Designing a nanobody against a GntR family regulator

A tryptophan is the most distinctive residue of this site on a GntR family transcriptional regulator from Planococcaceae. It sits in a helix, with a leucine, a phenylalanine and a loop tyrosine nearby. No binder here has been made or tested, and all structures and binding effects are computed.

Target sequence: MDGEKPIYLQIAEWLEKEIIDGTLKADDKVYSQYQLAELFTINPATAGKGLTILLDAELIYKKRGLGTFVSPDAREKLLEKRRGLTLRRIIRELLDEAHLLGIEEQQLFQLIQSEGKGGA

Starting nanobody: QVQLQESGGGLVQAGDSLRLSCAASGRTSSLSVMGWFRQAPGKEREFVAGIVVLLGGTHYADFVKGRFTISRDNVKNTVYLQMNSLKPEDTAVYYCAASRSARGLYLAEGYDYWGQGTQVTVSS

In silico complex, binder last:
């Protein structure tokens, strides 16, 4: 659906996923705000806000006159953040849903194993 | 780890419309772009249309000139190409393609996954 999360946050998260999955590697040139604006059909200022989030987190860096590039430790930082915060939050959400549905712990483990084998 | 299956091709007459479908299955959550390419005999694959999964931005080759529309059903993980005002020169095998990256959206080399293609033939 549409506007639950600001567009610039969605773009920042999209860029983070590209770094995590290896599509954007250390020292690769990152999309400019204008390339993102064209790609997503959005205002360049909005795309720029998304890039600024990654700049502020030091996940990307600027070389004057040459553009913006992926920081050497970006993927490591993102993996650590996701393992420590994001994954734990998702697990809590999973446990809450299982409780709501009356799914017992053993059943939940079996479901996780089944989804892992079928989804890999 | 993504499978693409096209459908909807066929033989039509100039001026007719045709709707192509492409169903994606597997690890589709990793996809950034889905699109359509076409290949006429003896020619290279050329970009037709693409849709960016995030926010739904659409992109078209210049020869489309408003005749084709790409859309996506997020629930079914299905991408459509509505082709109106078809011309004999649109005759080609149409391929669905998908990529984890938006780099090279207009280039066949930029896509990781491909369907087997569906024939569209437009007679005059």
């Amino acid at each position: 659906m549409d506007g639950e999360k600001p567009i610039y946050l969605q773009i920042a998260e999209w860029l983070e996923k590209e770094i995590i999955d290896g599509t954007l590697k250390a020292d690769d040139k990152v999309y400019s705000q204008y390339q993102l604006a064209e790609l997503f059909t959005i205002n360049p200022a909005t795309a720029g806000k998304g890039l600024t989030i990654l700049l502020d987190a030091e996940l990307i860096y600027k070389k004057r006159g040459l553009g913006t590039f992926v920081s050497p430790d970006a993927r490591e930082k993102l993996l650590e953040k996701r393992r420590g915060l994001t994954l734990r939050r998702i697990i809590r959400e999973l446990l809450d849903e299982a409780h709501l549905l009356g799914i017992e712990e053993q059943q939940l483990f079996q479901l996780i194993q089944s989804e892992g084998k079928g989804g890999a | 780890q993504v499978q693409l299956q096209e459908s909807g091709g066929g033989l039509v007459q100039a001026g007719d419309s045709l709707r192509l479908s492409c169903a994606a299955s597997g690890r589709t959550s990793s996809l950034s772009v889905m699109g359509w390419f076409r290949q006429a005999p003896g020619k290279e694959r050329e970009f037709v249309a693409g849709i960016v999964v995030l926010l739904g931005g659409t992109h078209y080759a210049d020869f489309v000139k408003g005749r084709f529309t790409i859309s996506r059903d997020n629930v079914k993980n299905t991408v459509y190409l509505q082709m109106n005002s078809l011309k004999p020169e649109d005759t080609a095998v149409y391929y669905c393609a998908a990529s984890r990256s938006a780099r090279g959206l207009y280039l066949a080399e930029g896509y990781d996954y491909w369907g087997q293609g569906t024939q569209v033939t437009v007679s005059s």

Numbering runs sequentially along each chain, with no antibody scheme. Mutated residues always belong to the binder, and the residues they touch belong to the target. At the outset, the binder's CDR1 loop meets the target's Trp14, CDR2 covers Leu39 and Phe40, and CDR3 reaches Trp14, Leu39 and Tyr31. Each step modifies the current lead, the best design so far, and is compared with it.

1. Gly57 in CDR2 only grazes the target's Leu39, Phe40 and Thr41. Does Gly57→Pro at least match the starting design? Yes, it is predicted to surpass it, and becomes the current lead. Proline rests against Leu39 and Phe40, probably supplying nonpolar surface while stiffening the loop. In CDR3, Arg100 gains a hydrogen bond to the target's Asp21 backbone, and the Ala102 backbone gains one to Tyr31.

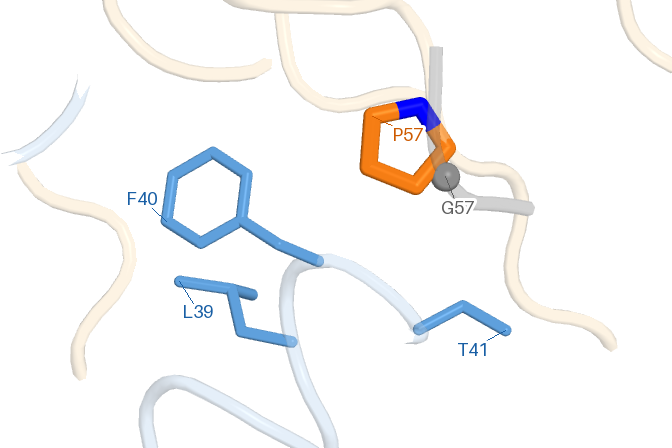
Gly57→Pro beside Leu39, Phe40 and Thr41, with the old side chain gray, the new one orange and target residues blue. Each close-up shows one of several predicted models, with close polar atoms joined by dashes; a bond that most other predictions lack is treated as absent in the text.

2. In CDR1, Gly26 has no lasting contact, while Ser32 lies against Trp14 and hydrogen-bonds to it and Glu18. Ala102 in CDR3 touches Trp14, Tyr31 and Leu39. Could Gly26→Phe, Ser32→Asn and Ala102→Pro together weaken binding? Yes, the prediction is much worse, and no reliable bound structure emerges. Asparagine may crowd Trp14 and proline may distort CDR3, but their effects cannot be separated.

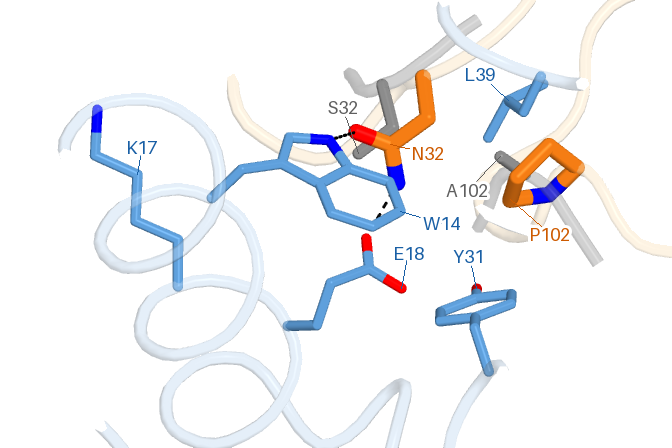
Ala102→Pro and Ser32→Asn with the target's Trp14, Lys17, Glu18, Tyr31 and Leu39.

3. Ala102 sits among Trp14, Tyr31 and Leu39, its backbone bonded to Tyr31. Is Ala102→Thr a favorable change on its own? No, it is predicted to be strongly unfavorable, and the complex becomes uncertain. Threonine brings a hydroxyl and a branch next to the backbone, either of which may fit poorly in these largely nonpolar surroundings.

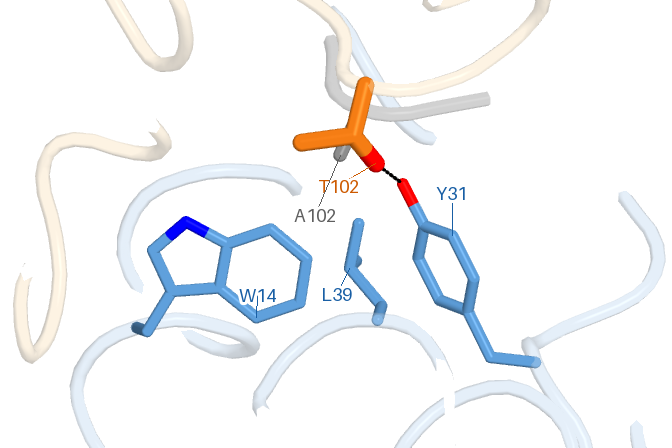
Ala102→Thr with the target's Trp14, Tyr31 and Leu39.

4. Leu107 in CDR3 makes no persistent contact with the target. Does Leu107→Glu keep pace with the current lead? Yes, predicted binding is about the same, though the mutation is not kept. Glutamate also stays clear of the target, which probably explains why the added charge matters so little.

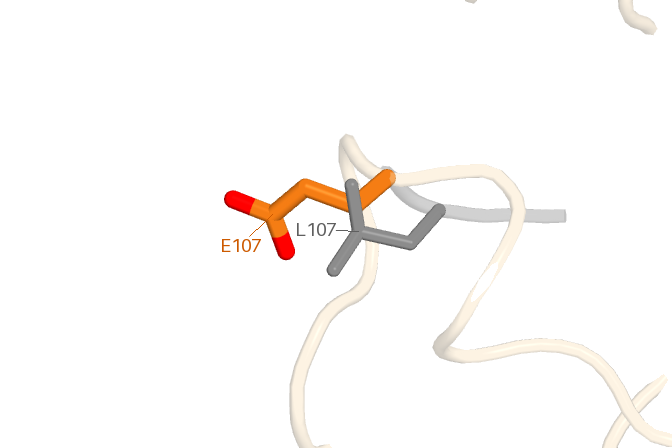
Leu107→Glu, with no target residue close enough to draw.

5. Val52 in CDR2 rests on Leu39 and Phe40, Ala102 touches Trp14, Tyr31 and Leu39, and Gly110 in CDR3 has no regular partner. Might Val52→Leu, Ala102→Leu and Gly110→Ala loosen the interaction? That is unlikely: they are predicted to strengthen it greatly, and all three enter the current lead. Leu52 keeps valine's partners, and Ala110 stays off the target. Leu102 retains alanine's contacts and also reaches Phe40. Fuller nonpolar packing is a plausible reason, although this step cannot divide the credit.

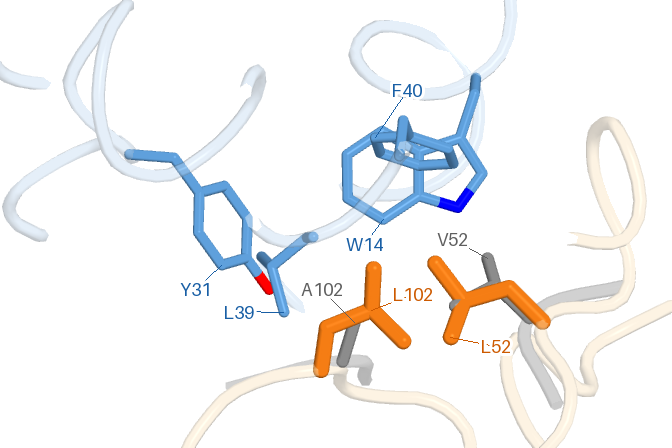
Ala102→Leu and Val52→Leu with the target's Trp14, Tyr31, Leu39 and Phe40.

6. Arg103 in CDR3 lies against Tyr31 and hydrogen-bonds to the backbone of Lys29. Would Arg103→Val help binding? No, the computed result is far worse, with no dependable placement of the binder. Valine is short and its side chain cannot form hydrogen bonds, so it probably cannot replace arginine along this target loop.

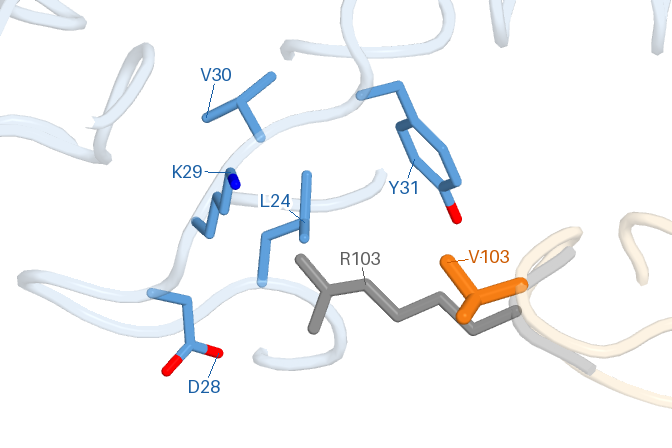
Arg103→Val overlaid on the earlier design's pose, near the target's Leu24, Asp28, Lys29, Val30 and Tyr31.

7. Arg103 still spans Tyr31 and the Lys29 backbone. Is Arg103→Leu at least as good as the current lead? No, it is predicted to fall far short. Leucine keeps the Tyr31 contact but lacks the bond to Lys29. The binder's Ser101 gains a hydrogen bond to Tyr31, while its Leu55 loses touch with Phe40. Together with the valine result, this suggests that the position needs arginine's polar tip as well as its nonpolar stem.

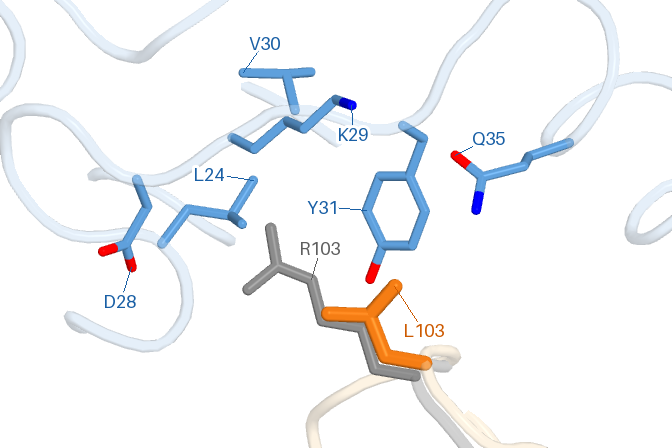
Arg103→Leu near the target's Leu24, Asp28, Lys29, Val30, Tyr31 and Gln35.

8. Leu102 touches Trp14, Tyr31, Leu39 and Phe40. Could the reversal Leu102→Ala weaken the interaction? Yes, a large loss is predicted. Alanine touches only Trp14 and Leu39, and its backbone bonds to Glu18 instead of Tyr31. Since the binder's Leu52 and Ala110 remain, this isolates the value of Leu102, which seems to fill space that a methyl group leaves empty.

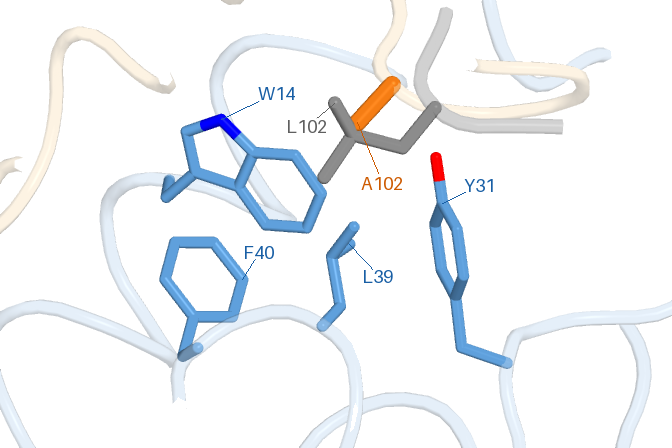
Leu102→Ala with the target's Trp14, Tyr31, Leu39 and Phe40.

9. Tyr111 in CDR3 has no sustained contact with the target. Is Tyr111→Trp a favorable change? Yes, it is predicted to be favorable, and it joins the current lead. Tryptophan also stays off the target, but the binder's Arg103 moves its hydrogen bond from the Lys29 backbone to that of Thr23. The larger ring may influence the shape of CDR3, though the contacts do not explain the gain directly.

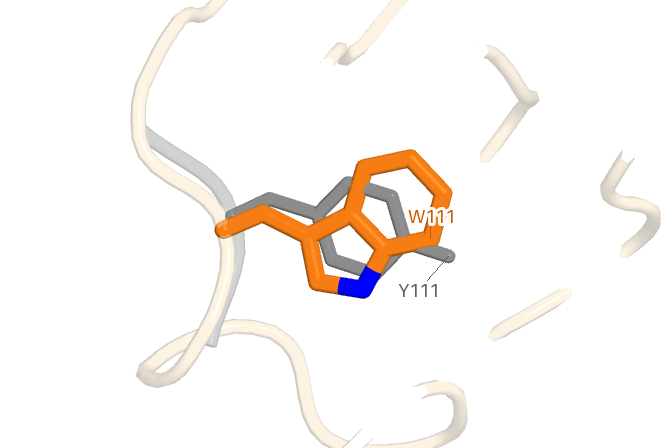
Tyr111→Trp, with no target residue near enough to show.

10. Leu52 rests on Leu39 and Phe40, and Leu102 touches both, plus Trp14 and Tyr31. Arg103 now holds Thr23, Tyr31 and, through a salt bridge, Asp28. Can Leu52→Ile, Leu102→Gln and Arg103→His equal the current lead? No, they are predicted to fall well below it and give no trustworthy complex. Glutamine puts a polar amide in a nonpolar spot, and histidine is shorter than arginine and mostly uncharged. Either could contribute, as could isoleucine's different branching.

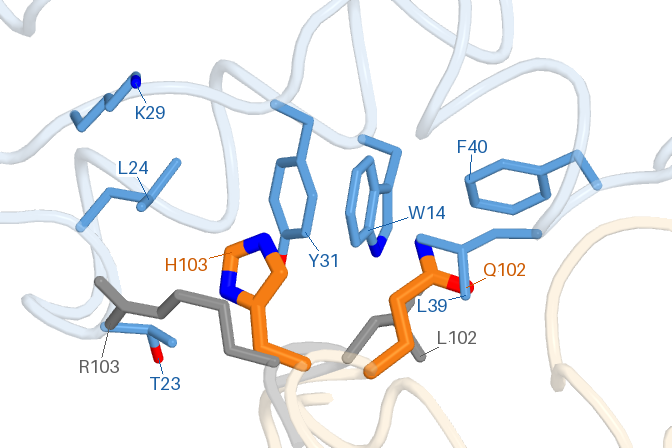
Arg103→His and Leu102→Gln overlaid on the earlier pose, with the target's Trp14, Thr23, Tyr31, Leu39 and Phe40.

11. Leu52 covers Leu39 and Phe40, Pro57 now leans on Phe40 alone, and Trp111 lies off the target. Might Leu52→Pro, Pro57→Gly and Trp111→Tyr reduce binding? Yes, the predicted reduction is large. Pro52 keeps only Phe40, and Gly57 merely brushes the surface. The binder's Leu54 loses Ile11, and Arg103 loses Thr23 and Asp28. New hydrogen bonds from CDR1, Arg27 to the Gly119 backbone and Ser32 to Lys17, apparently cannot compensate.

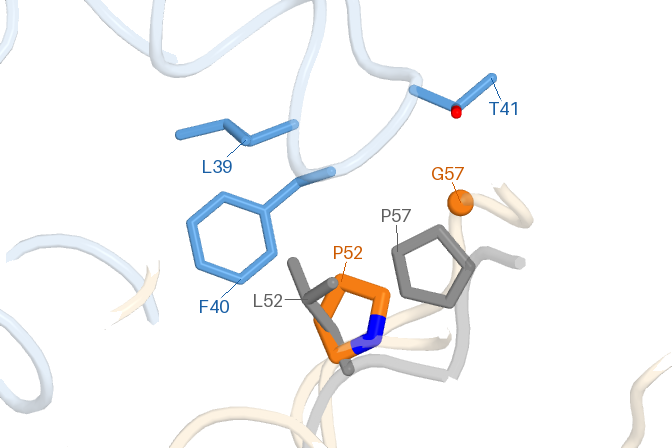
Leu52→Pro and Pro57→Gly beside the target's Leu39, Phe40 and Thr41.

12. Leu31 in CDR1 skims Lys17. In CDR3, Arg100 and Ser101 lightly touch Glu18 and Thr23, and Ser101 also grazes Tyr31. Do Leu31→Val, Arg100→Trp and Ser101→Ile benefit binding? No, they are predicted to be very harmful, leaving the binder's position unresolved. Such faint contacts explain little, though bulky nonpolar groups may suit this polar, acidic edge poorly.

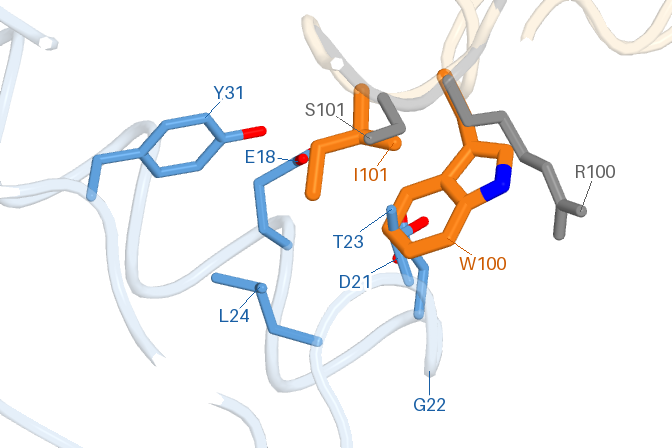
Arg100→Trp and Ser101→Ile overlaid on the earlier pose, near the target's Glu18, Asp21, Thr23 and Tyr31.

13. Ser32 bonds to Trp14 and Glu18, Pro57 leans on Phe40, and Leu102 sits between Trp14, Tyr31, Leu39 and Phe40. Does a variant with Ser32→Ala, Pro57→Ser and Leu102→Ser measure up to the current lead? No, it is computed to be far weaker, with no convincing binding mode. It removes a hydrogen-bonding hydroxyl and two nonpolar side chains at once, and any of these losses could matter.

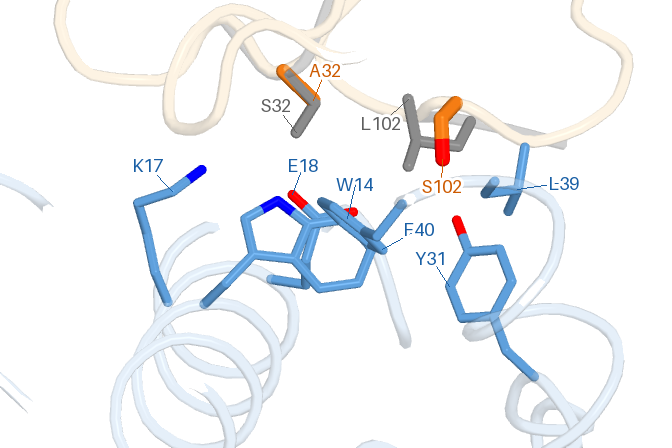
Leu102→Ser and Ser32→Ala overlaid on the earlier pose, with the target's Trp14, Glu18, Tyr31, Leu39 and Phe40.

14. Ser29 in CDR1 just reaches Lys17, Leu54 in CDR2 nestles against Gln10, Ile11, Trp14 and Phe40, and Leu102 meets Trp14, Tyr31, Leu39 and Phe40. Could Ser29→Thr, Leu54→Tyr and Leu102→Asp impair binding? Yes, severely in the prediction, which finds no credible complex. Tyrosine may be too large for its niche, and burying aspartate's charge is probably costly, but neither is tried alone.

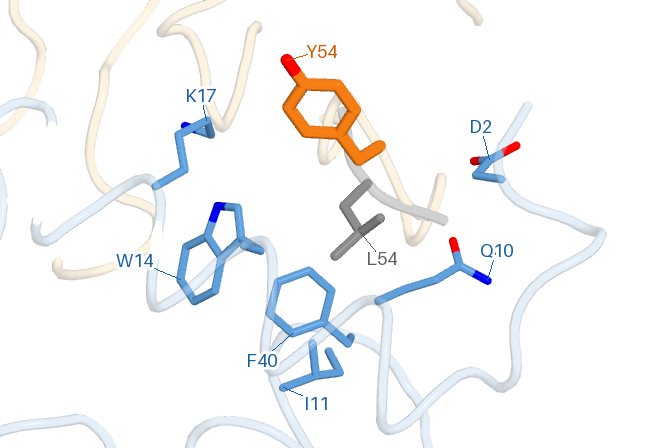
Leu54→Tyr overlaid on the earlier pose, among the target's Gln10, Ile11, Trp14, Lys17 and Phe40.

15. Leu52, Pro57 and Leu102 all touch Phe40, and both leucines also touch Leu39. Is it favorable to restore the starting residues with Leu52→Val, Pro57→Gly and Leu102→Ala? No, predicted binding drops sharply. Val52 keeps both partners, but Gly57 leaves Phe40 and Ala102 holds only Leu39. Arg103 gives up Thr23 and Asp28 for the Lys29 backbone, and the binder's Arg27 bonds to the Gly119 backbone. The retained Ala110 and Trp111 seem unable to offset the thinner packing.

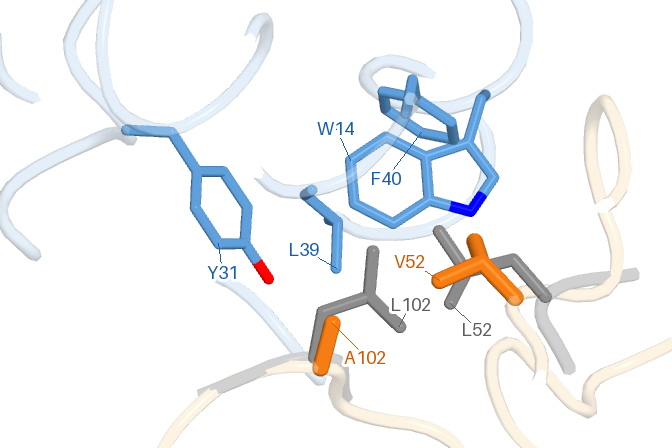
Leu102→Ala and Leu52→Val with the target's Trp14, Tyr31, Leu39 and Phe40.

16. Leu52 lies on Leu39 and Phe40, while Val53 in CDR2 and Ala110 have no stable target contacts. Do Leu52→Pro, Val53→Thr and Ala110→Gly match the current lead? No, they are predicted to trail it badly, and the bound arrangement is uncertain. Proline may distort the start of CDR2, which would also fit step 11, but both steps include other mutations.

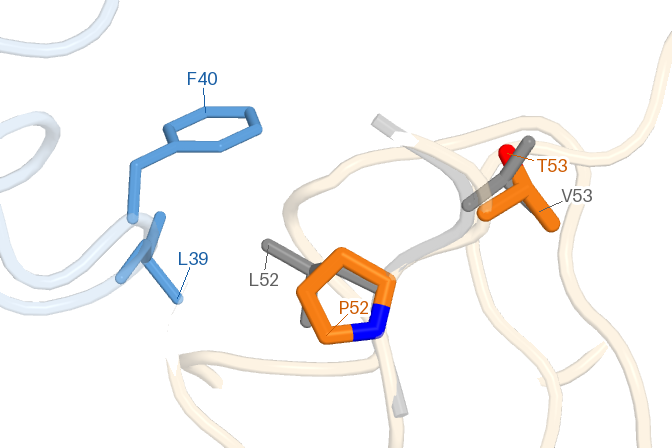
Leu52→Pro and Val53→Thr overlaid on the earlier pose, beside the target's Leu39 and Phe40.

17. Pro57 rests against Phe40. Could Pro57→Gly alone weaken the interaction? Yes, it is predicted to do so, and the current lead stays. Glycine only brushes Thr41. This mirrors step 1 and supports the idea that proline contributes packing, rigidity or both.

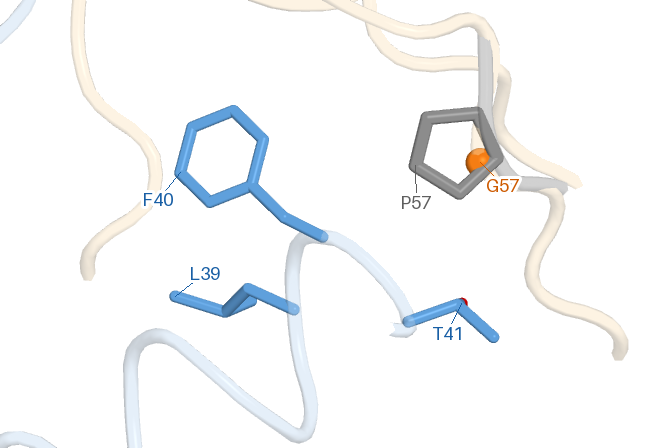
Pro57→Gly beside the target's Leu39, Phe40 and Thr41.

The best design overall comes from step 9 and carries Val52→Leu, Gly57→Pro, Ala102→Leu, Gly110→Ala and Tyr111→Trp. It is predicted to bind far better than the starting nanobody, with a confidently modelled interface.

Final nanobody: QVQLQESGGGLVQAGDSLRLSCAASGRTSSLSVMGWFRQAPGKEREFVAGILVLLGPTHYADFVKGRFTISRDNVKNTVYLQMNSLKPEDTAVYYCAASRSLRGLYLAEAWDYWGQGTQVTVSS

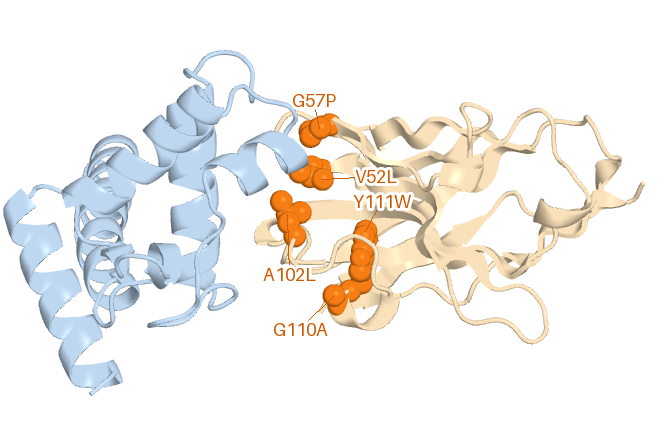
The whole final complex, with the target pale blue, the binder pale orange and side chains that differ from the start as orange spheres.

The predictions favor close nonpolar packing on the target's Trp14, Tyr31, Leu39 and Phe40. The binder's Leu102 reaches all four, and Pro57 adds a rigid contact with Phe40. Each is supported by a single reversal. Leucines at binder positions 52, 54 and 55 complete the cover of Phe40, although their individual contributions are not isolated.

Around this patch, the predictions favor well-placed polar groups. Binder position 103 suits arginine, which lies along Tyr31 while reaching the Thr23 backbone and Asp28. The design also keeps a small Ser32 bonded to Trp14 and Glu18, His59 bonded to the Leu39 backbone, and the Ser30 backbone bonded to Lys17. Away from the target, binder position 111 prefers tryptophan to tyrosine, and position 107 tolerates glutamate.

The clearest things to avoid in the binder are alanine or threonine at 102, valine or leucine at 103, and glycine at 57. Other polar or charged residues at 102, proline at 52 or 102, and bulky replacements at 54, 100 and 101 also look risky, though that evidence comes only from combined mutations.